# Substitutions in a nanobody designed against an ASCH domain-containing protein

Target, an ASCH domain-containing protein: MDKLFKMHTFNIDKKWLDLIKSGEKKSEIRRYYLPLEGKKVGLMNNDTDKIELIITIGIILDLKELEPEDLELIFEEAKIDEEFKKYYPCNYLYTIKKVETVH

Starting nanobody: QVQLQESGGGLVQAGGSLRLSCAASERDFNIRGMGWFRQAPGREREFLAQISRSGKFTYYAESVKDRTTISRDNAKNTVYLEMNNLNADDTGIYFCAASTFFLMDLKENVDYWGQGTQVTVSS

Computed backbone of the complex, before any changes:
């Protein structure tokens, strides 16, 4: 209980949540840097307002310093679509080290 | 299917350096990263360094970044690891690794392993 109240939470749409749960999506892209290396993060479903997964963050990369050809590979692996990439500031990559289902 | 062959292992004196090579048997457009792991006796395989397909992105484990350099020669399909100031804790089997993912700092994301090469640091 105490860990859930202190744990950082990312809001996320169901389709991305499902891809993380299946292991197909191994990273998350966010606008802001947070110092979450090695820490647990709750993934809250935007439709239900419930945390459905707990992930452990691996490394965090600043994407503004990467070359374009490397960025394209990162965007493909993060499973973001072209419309999202066009309109959402894609600044930081958070790798997912471990995924746990919340019951 | 790509095969990875390490070379350059062996006996090294403490304070010395190692230079390992890993040749890939063929180009594979799906490989996005290559790197090195090591396994000391009684320990789990640990990440050391990786380099992107372009060669322009490198990433190092914090514990070794101050004395380690990864590089590649894309014309030869070969990746190199140089590590300086060796000590007895650097003894172990060094594995070349390749991944279809850009970041491969987790062994679970490695798709291809070399057979490993022994490095032994004498004190």

The site on the target combined a helical surface, where the acidic Glu69, Asp70, Glu76 and Glu77 surrounded Leu73 and Ile74, with strands bearing Ile59, Leu61, Thr95 and Lys97. Loops contributed Lys26, Leu66 and Glu67. The starting binder, which served as the first lead, met this site with all three complementarity-determining regions (CDRs). Residues are numbered sequentially along each chain, not by an antibody scheme. All structures and binding outcomes reported here were computed, not measured.

## Trial 1: Lys56→His

Lys56→His, in CDR2, was predicted to strengthen binding. Both side chains packed against the target's Glu67, so the contacts did not explain the gain, although a compact ring may suit this spot better than a long, flexible chain. The variant became the current lead.

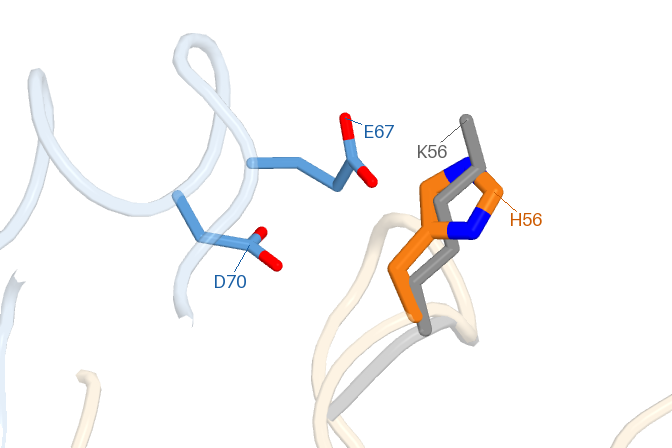
Lys56→His near target Glu67 and Asp70, with the old side chain in gray, the new one in orange and target residues in blue. The close-ups each come from a single predicted structure, whose polar contacts are dashed; some don't hold up in repeat predictions, and the text doesn't count them.

## Trial 2: Arg32→Ile and His56→Tyr

With Arg32→Ile and His56→Tyr, modelled binding was severely compromised. In CDR1, Arg32 had packed against the target's Leu73 and Glu77 and formed salt bridges with Glu76 and Glu77, whereas isoleucine retained only Leu73. Tyr56 still lay against Glu67. Elsewhere, the binder's Ser52 gained a hydrogen bond to Asp70 and its Leu103 reached Thr95. The lost charge pairing was the likeliest cause, but the substitutions were not separated. Neither was kept.

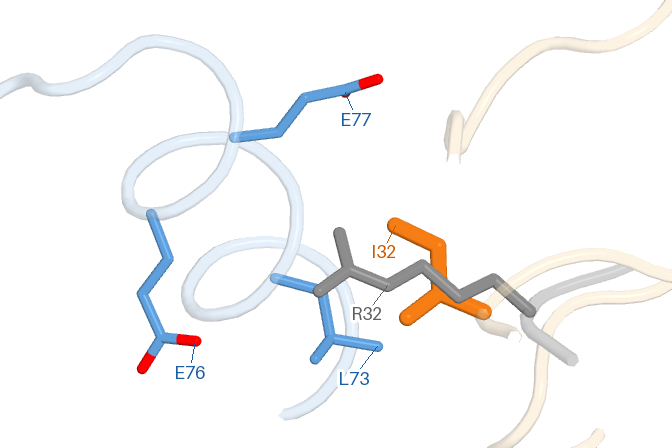
Arg32→Ile with target Leu73, Glu76 and Glu77.

## Trial 3: Thr100→Asn

For Thr100→Asn, in CDR3, the prediction left affinity about where it was. Both residues only grazed the target's Glu77, so exchanging one small polar side chain for another probably had little to act on. The current lead retained threonine.

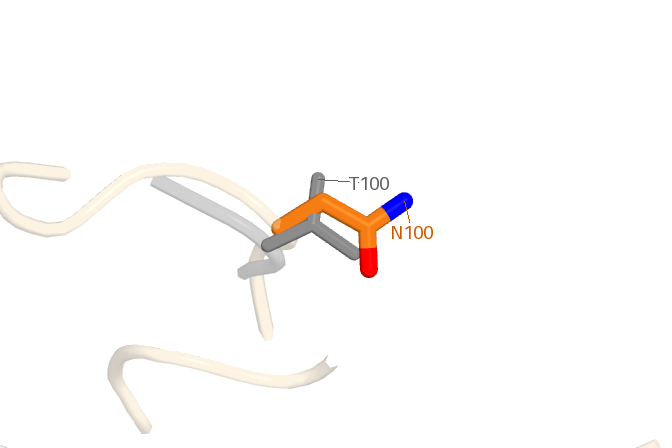
Thr100→Asn, with no target residue near enough to be drawn.

## Trial 4: Phe101→Lys

The Phe101→Lys variant roughly kept its predicted affinity. In CDR3, phenylalanine had rested against the target's Lys26 and Glu77, while lysine contacted only Lys26 and formed no salt bridge. Its hydrocarbon stem may have replaced enough of the ring's packing to make the exchange tolerable. It was not adopted.

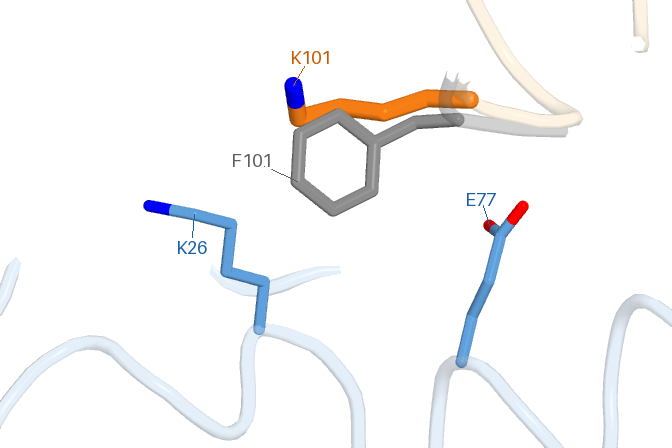
Phe101→Lys with target Lys26 and Glu77.

## Trial 5: Ser52→Ala

Upon Ser52→Ala, the modelled complex formed about as readily as before. This CDR2 position made only marginal contact with the target's Asp70, with or without its hydroxyl group, which suggested that the hydroxyl contributed little. Serine stayed in the current lead.

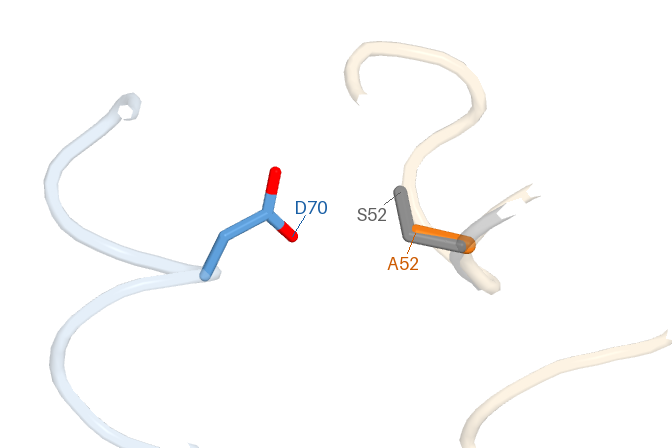
Ser52→Ala beside target Asp70.

## Trial 6: Ser52→Phe and Ser54→Asn

Ser52→Phe and Ser54→Asn were examined together in CDR2, and predicted binding was greatly diminished. Phe52 packed against the target's Asp70, Leu73 and Ile74. Ser54 had packed against Glu69 and hydrogen-bonded to Asp70, but asparagine merely brushed these residues and Leu73.

Although the binder's His56 gained a backbone hydrogen bond to Asp70, its Arg32 lost both packing and salt bridge with Glu77, and its Phe102 lost Leu66. The added bulk may have shifted the binder on the helical surface, though neither substitution could be singled out. The pair was discarded.

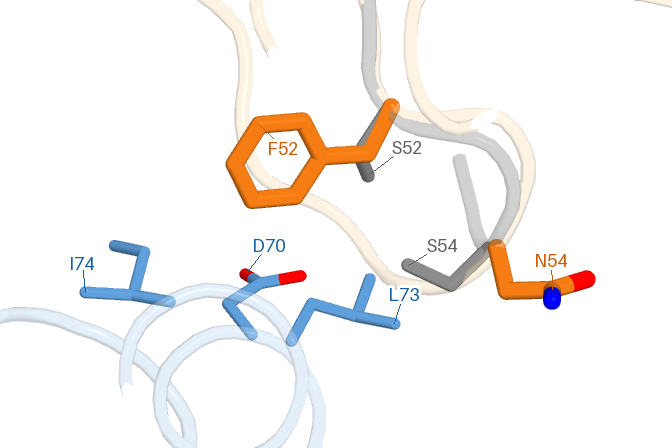
Ser52→Phe and Ser54→Asn with target Asp70, Leu73 and Ile74, the old binder superimposed on the new pose.

## Trial 7: His56→Lys and Phe57→Leu

His56→Lys with Phe57→Leu was predicted to weaken binding sharply. In the current lead, His56 lay against the target's Glu67 and Phe57 covered Leu61 and Leu66. The variant could not be placed reliably on the target, so its contacts were unknown. Because the starting design had accommodated Lys56, loss of the aromatic ring at 57 was the stronger suspect, but it was not tested alone. Both substitutions were dropped.

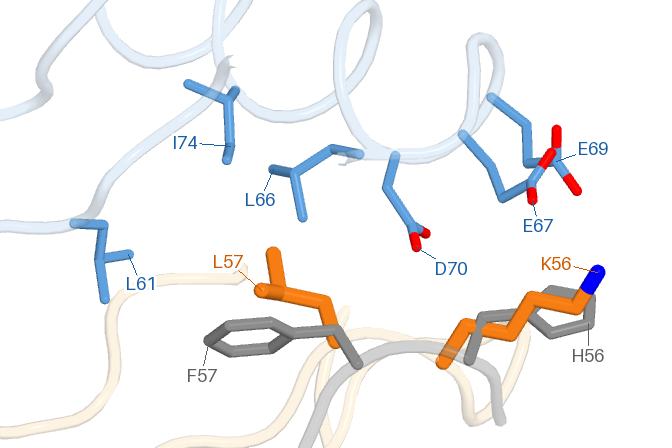
His56→Lys and Phe57→Leu with target Leu61, Leu66, Glu67, Glu69, Asp70 and Ile74.

## Trial 8: Phe102→Tyr and Asn109→Arg

With Phe102→Tyr and Asn109→Arg in CDR3, binding was expected to be badly impaired. Phe102 had packed against the target's Leu66, Asp70, Leu73 and Ile74, with a backbone hydrogen bond to Glu77, while Asn109 had scarcely reached Lys26. Again no dependable binding geometry emerged. A hydroxyl among the leucines and isoleucine, or a positive charge near Lys26, could each have been unfavorable. The current lead was unchanged.

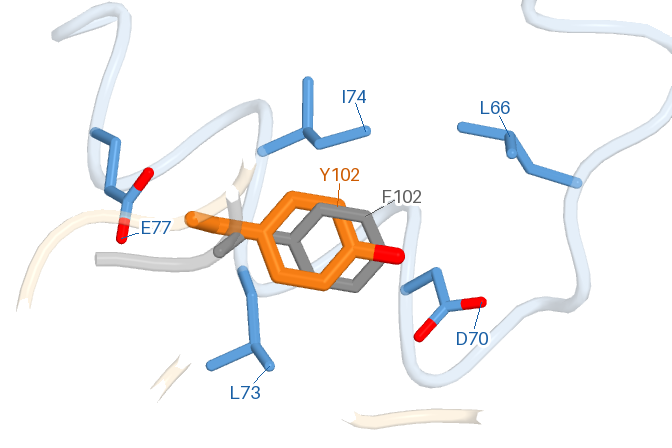
Phe102→Tyr with target Leu66, Asp70, Leu73, Ile74 and Glu77.

## Trial 9: Arg32→Tyr

For Arg32→Tyr, the calculation indicated much weaker affinity. Tyrosine made no stable contact with the target, giving up arginine's salt bridges to Glu76 and Glu77 and its packing on Leu73. The binder's Ser54 also lost its hydrogen bond to Asp70. This single substitution suggested that a large polar ring could not replace a positive charge facing the two glutamates. Arginine was retained.

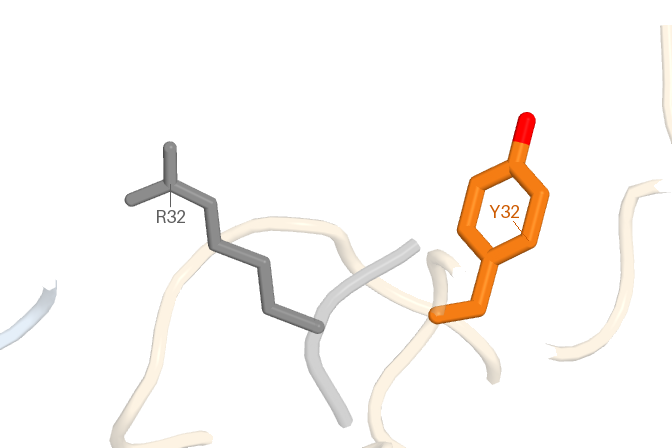
Arg32→Tyr, with the old binder superimposed on the new pose and no target residue within drawing range.

## Trial 10: Phe102→Met and Asp105→Glu

The variant carrying Phe102→Met and Asp105→Glu approximately held its computed affinity. Methionine lost the target's Leu66 but preserved packing on Asp70, Leu73 and Ile74 and the backbone hydrogen bond to Glu77. Farther along CDR3, Glu105 kept aspartate's contact with Ile59 and added a hydrogen bond to Thr95. The binder's Ser52 gained a hydrogen bond to Asp70, and its Leu103 exchanged Ile59 for Ile74.

A flexible hydrophobic residue thus seemed acceptable at 102, although Glu105 may have offset a loss. Neither substitution was carried forward.

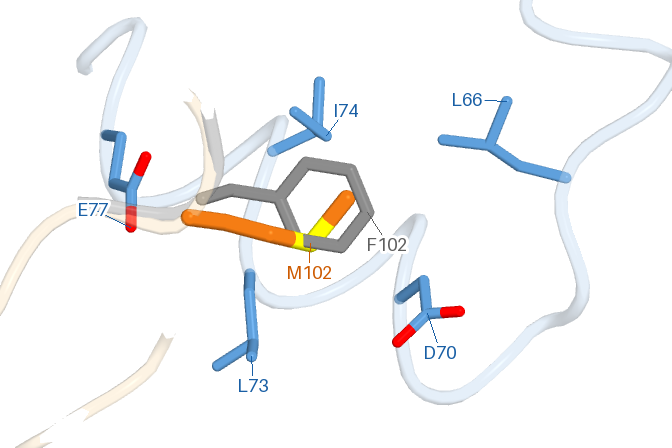
Phe102→Met with target Leu66, Asp70, Leu73, Ile74 and Glu77.

## Trial 11: Arg32→Phe and Leu106→Glu

Upon Arg32→Phe and Leu106→Glu, the complex was predicted to form less readily. Phe32, like tyrosine, held no persistent contact with the target. In CDR3, Glu106 replaced leucine's packing against the target's Lys97 with a salt bridge, while the binder's Phe102 lost Leu66. The new charge pair may have partly compensated for those lost at Glu76 and Glu77, but its own effect was not isolated. The pair was set aside.

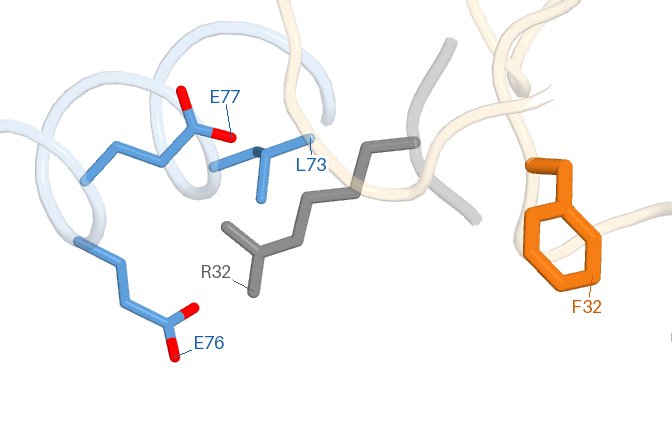
Arg32→Phe with target Leu73, Glu76 and Glu77.

## Trial 12: Thr100→Ser and Phe102→Tyr

Thr100→Ser and Phe102→Tyr were tested next, and modelled binding was strongly reduced. Ser100, like threonine, hardly touched the target's Glu77. Tyr102 kept the contacts with Asp70, Leu73, Ile74 and Glu77 and gained a hydrogen bond to Asp70, but lost Leu66. Meanwhile, the binder's Ser54 lost its own hydrogen bond to Asp70.

Tyr102 had now appeared in two variants with large predicted losses, and position 100 had tolerated asparagine. The tyrosine hydroxyl was therefore the likelier cause, perhaps because it competed for Asp70. Neither substitution was retained.

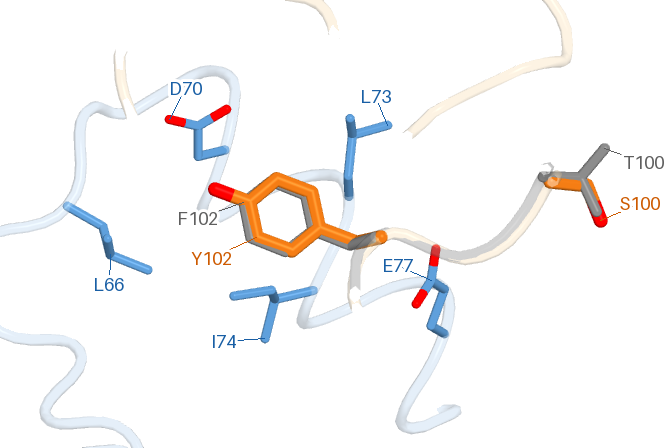
Thr100→Ser and Phe102→Tyr with target Leu66, Asp70, Leu73, Ile74 and Glu77.

## Trial 13: Phe57→Tyr

Phe57→Tyr was expected to weaken binding. Tyrosine still packed against the target's Leu61 and Leu66, but the binder's Phe102 no longer reached Leu66. The hydroxyl gained no hydrogen bond to the target and may have disturbed the way the two rings shared this hydrophobic patch. Phenylalanine was kept.

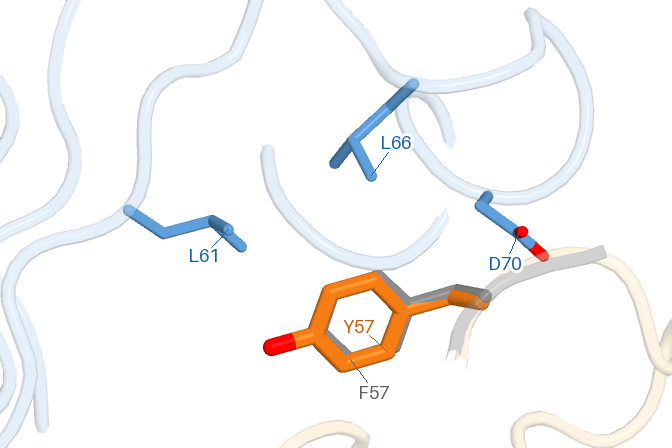
Phe57→Tyr with target Leu61, Leu66 and Asp70.

## Trial 14: Phe101→Trp

With Phe101→Trp, predicted binding improved. Tryptophan packed against the same target residues, Lys26 and Glu77, and the binder's Asn109 gained a hydrogen bond to Lys26. The larger ring plausibly covered more of the hydrocarbon portions of these charged side chains. Since lysine had been tolerated here, the position seemed to reward extra surface without requiring a ring. This variant became the current lead.

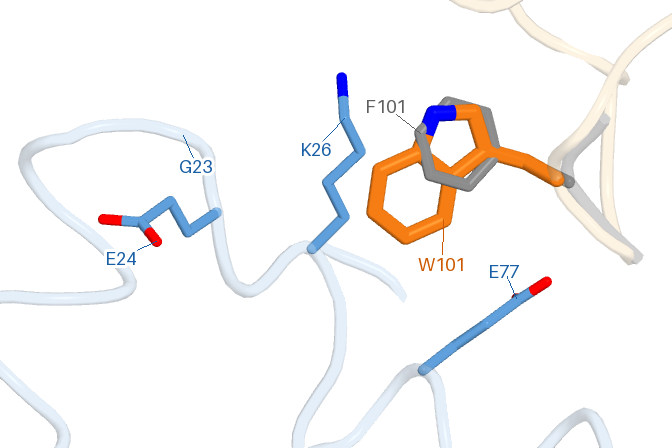
Phe101→Trp with target Gly23, Glu24, Lys26 and Glu77.

## Trial 15: Arg32→Asn

For Arg32→Asn, the prediction was a large drop in affinity. Asparagine still touched the target's Leu73 but, being short and neutral, engaged neither Glu76 nor Glu77. Aliphatic, aromatic and polar replacements had now all accompanied predicted losses, consistent with a need for arginine's charge and reach. The substitution was rejected.

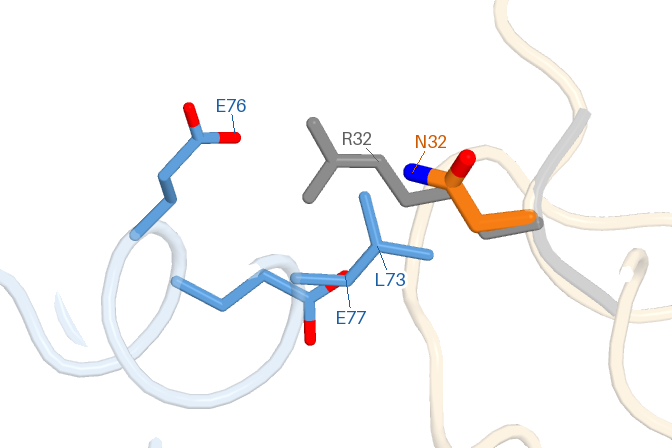
Arg32→Asn with target Leu73, Glu76 and Glu77.

## Trial 16: Ser52→Ala

The Ser52→Ala variant, this time built on the Trp101 lead, showed essentially the same computed affinity as its parent. Both residues again sat at the fringe of the target's Asp70, supporting the view that either small side chain fitted. Serine remained.

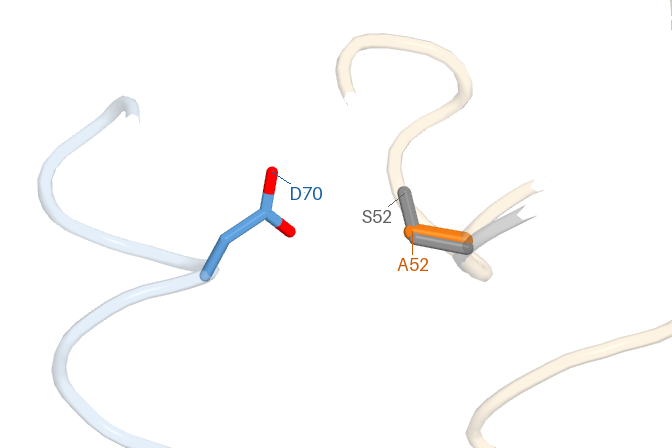
Ser52→Ala next to target Asp70.

## Trial 17: Asn109→Asp

Upon Asn109→Asp, the modelled complex formed about as readily as that of the current lead. A salt bridge with the target's Lys26 replaced asparagine's hydrogen bond and packing. Charged groups pay a price for shedding water, which may have cancelled the added attraction. Asparagine was retained.

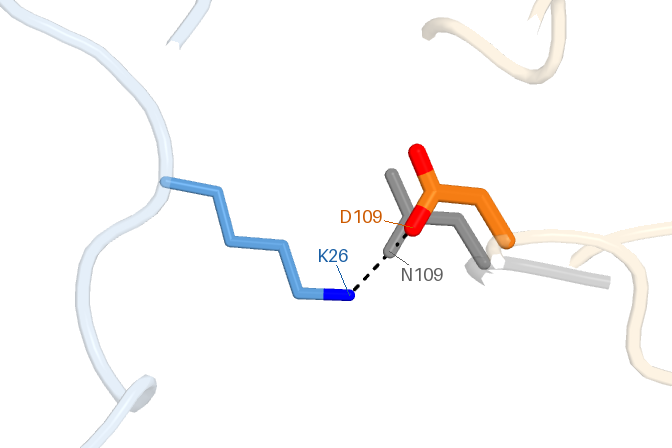
Asn109→Asp with target Lys26.

## Trial 18: Leu103→Ile and Asp105→Thr

Leu103→Ile and Asp105→Thr were examined together in CDR3, and predicted binding was enhanced. Isoleucine kept leucine's packing on the target's Ile59 and Leu61 and extended it to Thr95. Asp105 had packed against Ile59, whereas threonine made only slight contact, and the binder's Asn109 lost its hydrogen bond to Lys26.

A closer fit to the strands, removal of a charge beside the hydrophobic Ile59, or both could have accounted for the gain. Both substitutions entered the current lead.

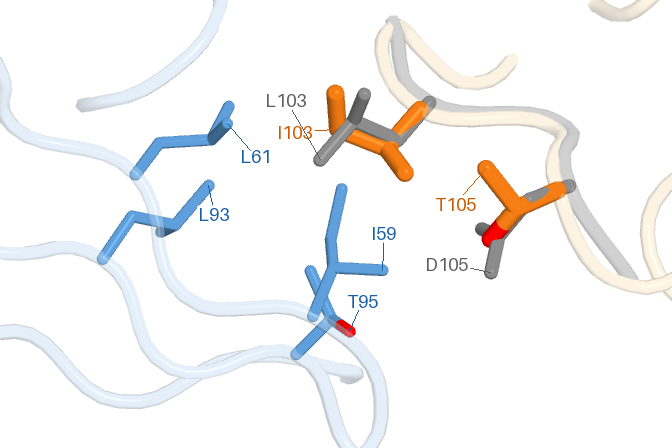
Leu103→Ile and Asp105→Thr with target Ile59, Leu61, Leu93 and Thr95.

## Trial 19: Phe102→Glu and Ile103→Val

Phe102→Glu with Ile103→Val was predicted to weaken binding greatly. Glu102 retained the target's Leu73 and Ile74 and the backbone hydrogen bond to Glu77, but lost Leu66 and put a negative charge close to Asp70. The shorter Val103 kept Leu61 and picked up Ile74 while losing Ile59 and Thr95. The binder gained hydrogen bonds from Ser52 to Asp70 and from Asn109 to Lys26, but charge repulsion and reduced strand coverage probably outweighed them. The pair was not kept.

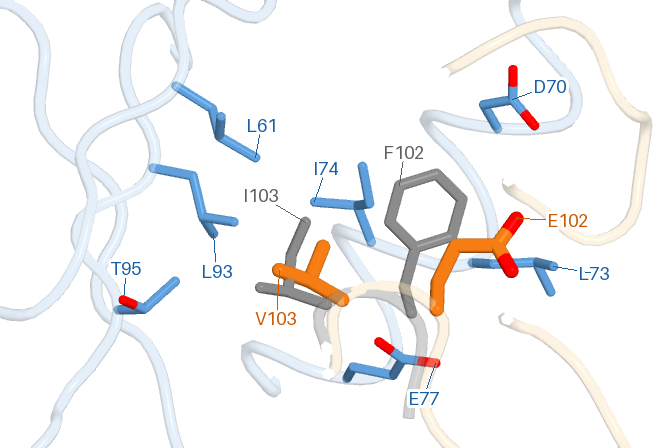
Phe102→Glu and Ile103→Val with target Leu61, Asp70, Leu73, Ile74, Glu77, Leu93 and Thr95.

## Final design

The best design came from trial 18 and carried Lys56→His, Phe101→Trp, Leu103→Ile and Asp105→Thr. It was predicted to bind far better than the starting nanobody, and its interface was modelled with confidence.

Final nanobody: QVQLQESGGGLVQAGGSLRLSCAASERDFNIRGMGWFRQAPGREREFLAQISRSGHFTYYAESVKDRTTISRDNAKNTVYLEMNNLNADDTGIYFCAASTWFIMTLKENVDYWGQGTQVTVSS

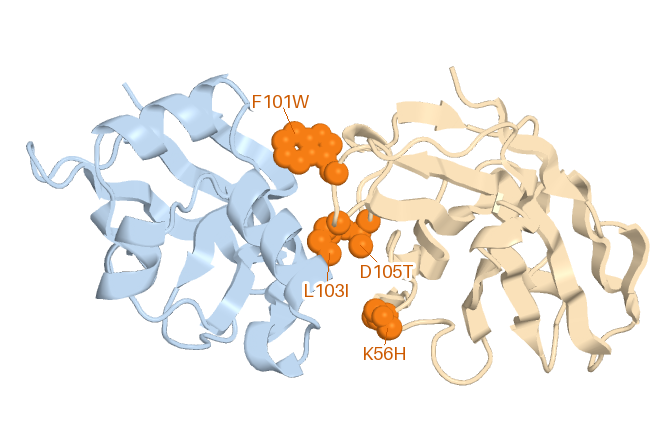
The final complex, with the target in pale blue, the binder in pale orange and side chains differing from the start as orange spheres.

## What the target wants from a binder

The predictions favored arginine at binder position 32, paired with the target's Glu76 and Glu77, and hydrophobic side chains without hydroxyls at 57 and 102. Phe57 covered Leu61 and Leu66, while Phe102 spanned Leu66, Leu73 and Ile74, with methionine a possible alternative. They also favored histidine at 56 against Glu67, a broad tryptophan at 101 over Lys26 and Glu77, and Ile103 with Thr105 along the strands.

The binder's Ser54 hydrogen-bonded to Asp70, and its Tyr59 and Leu106 completed the interface at Ile59, Leu61 and Lys97, though none was varied alone. Positions 52, 100 and 109 tolerated conservative changes.

The predictions argued against neutral residues at 32 and tyrosine at 57. On the evidence of paired substitutions, they also disfavored leucine at 57, tyrosine or an acid at 102, and added bulk at 52 and 54. Extra hydrogen bonds or salt bridges did not reliably raise predicted affinity, and the designs that gained all preserved the Arg32 salt bridges and the packing of Phe57 and Phe102.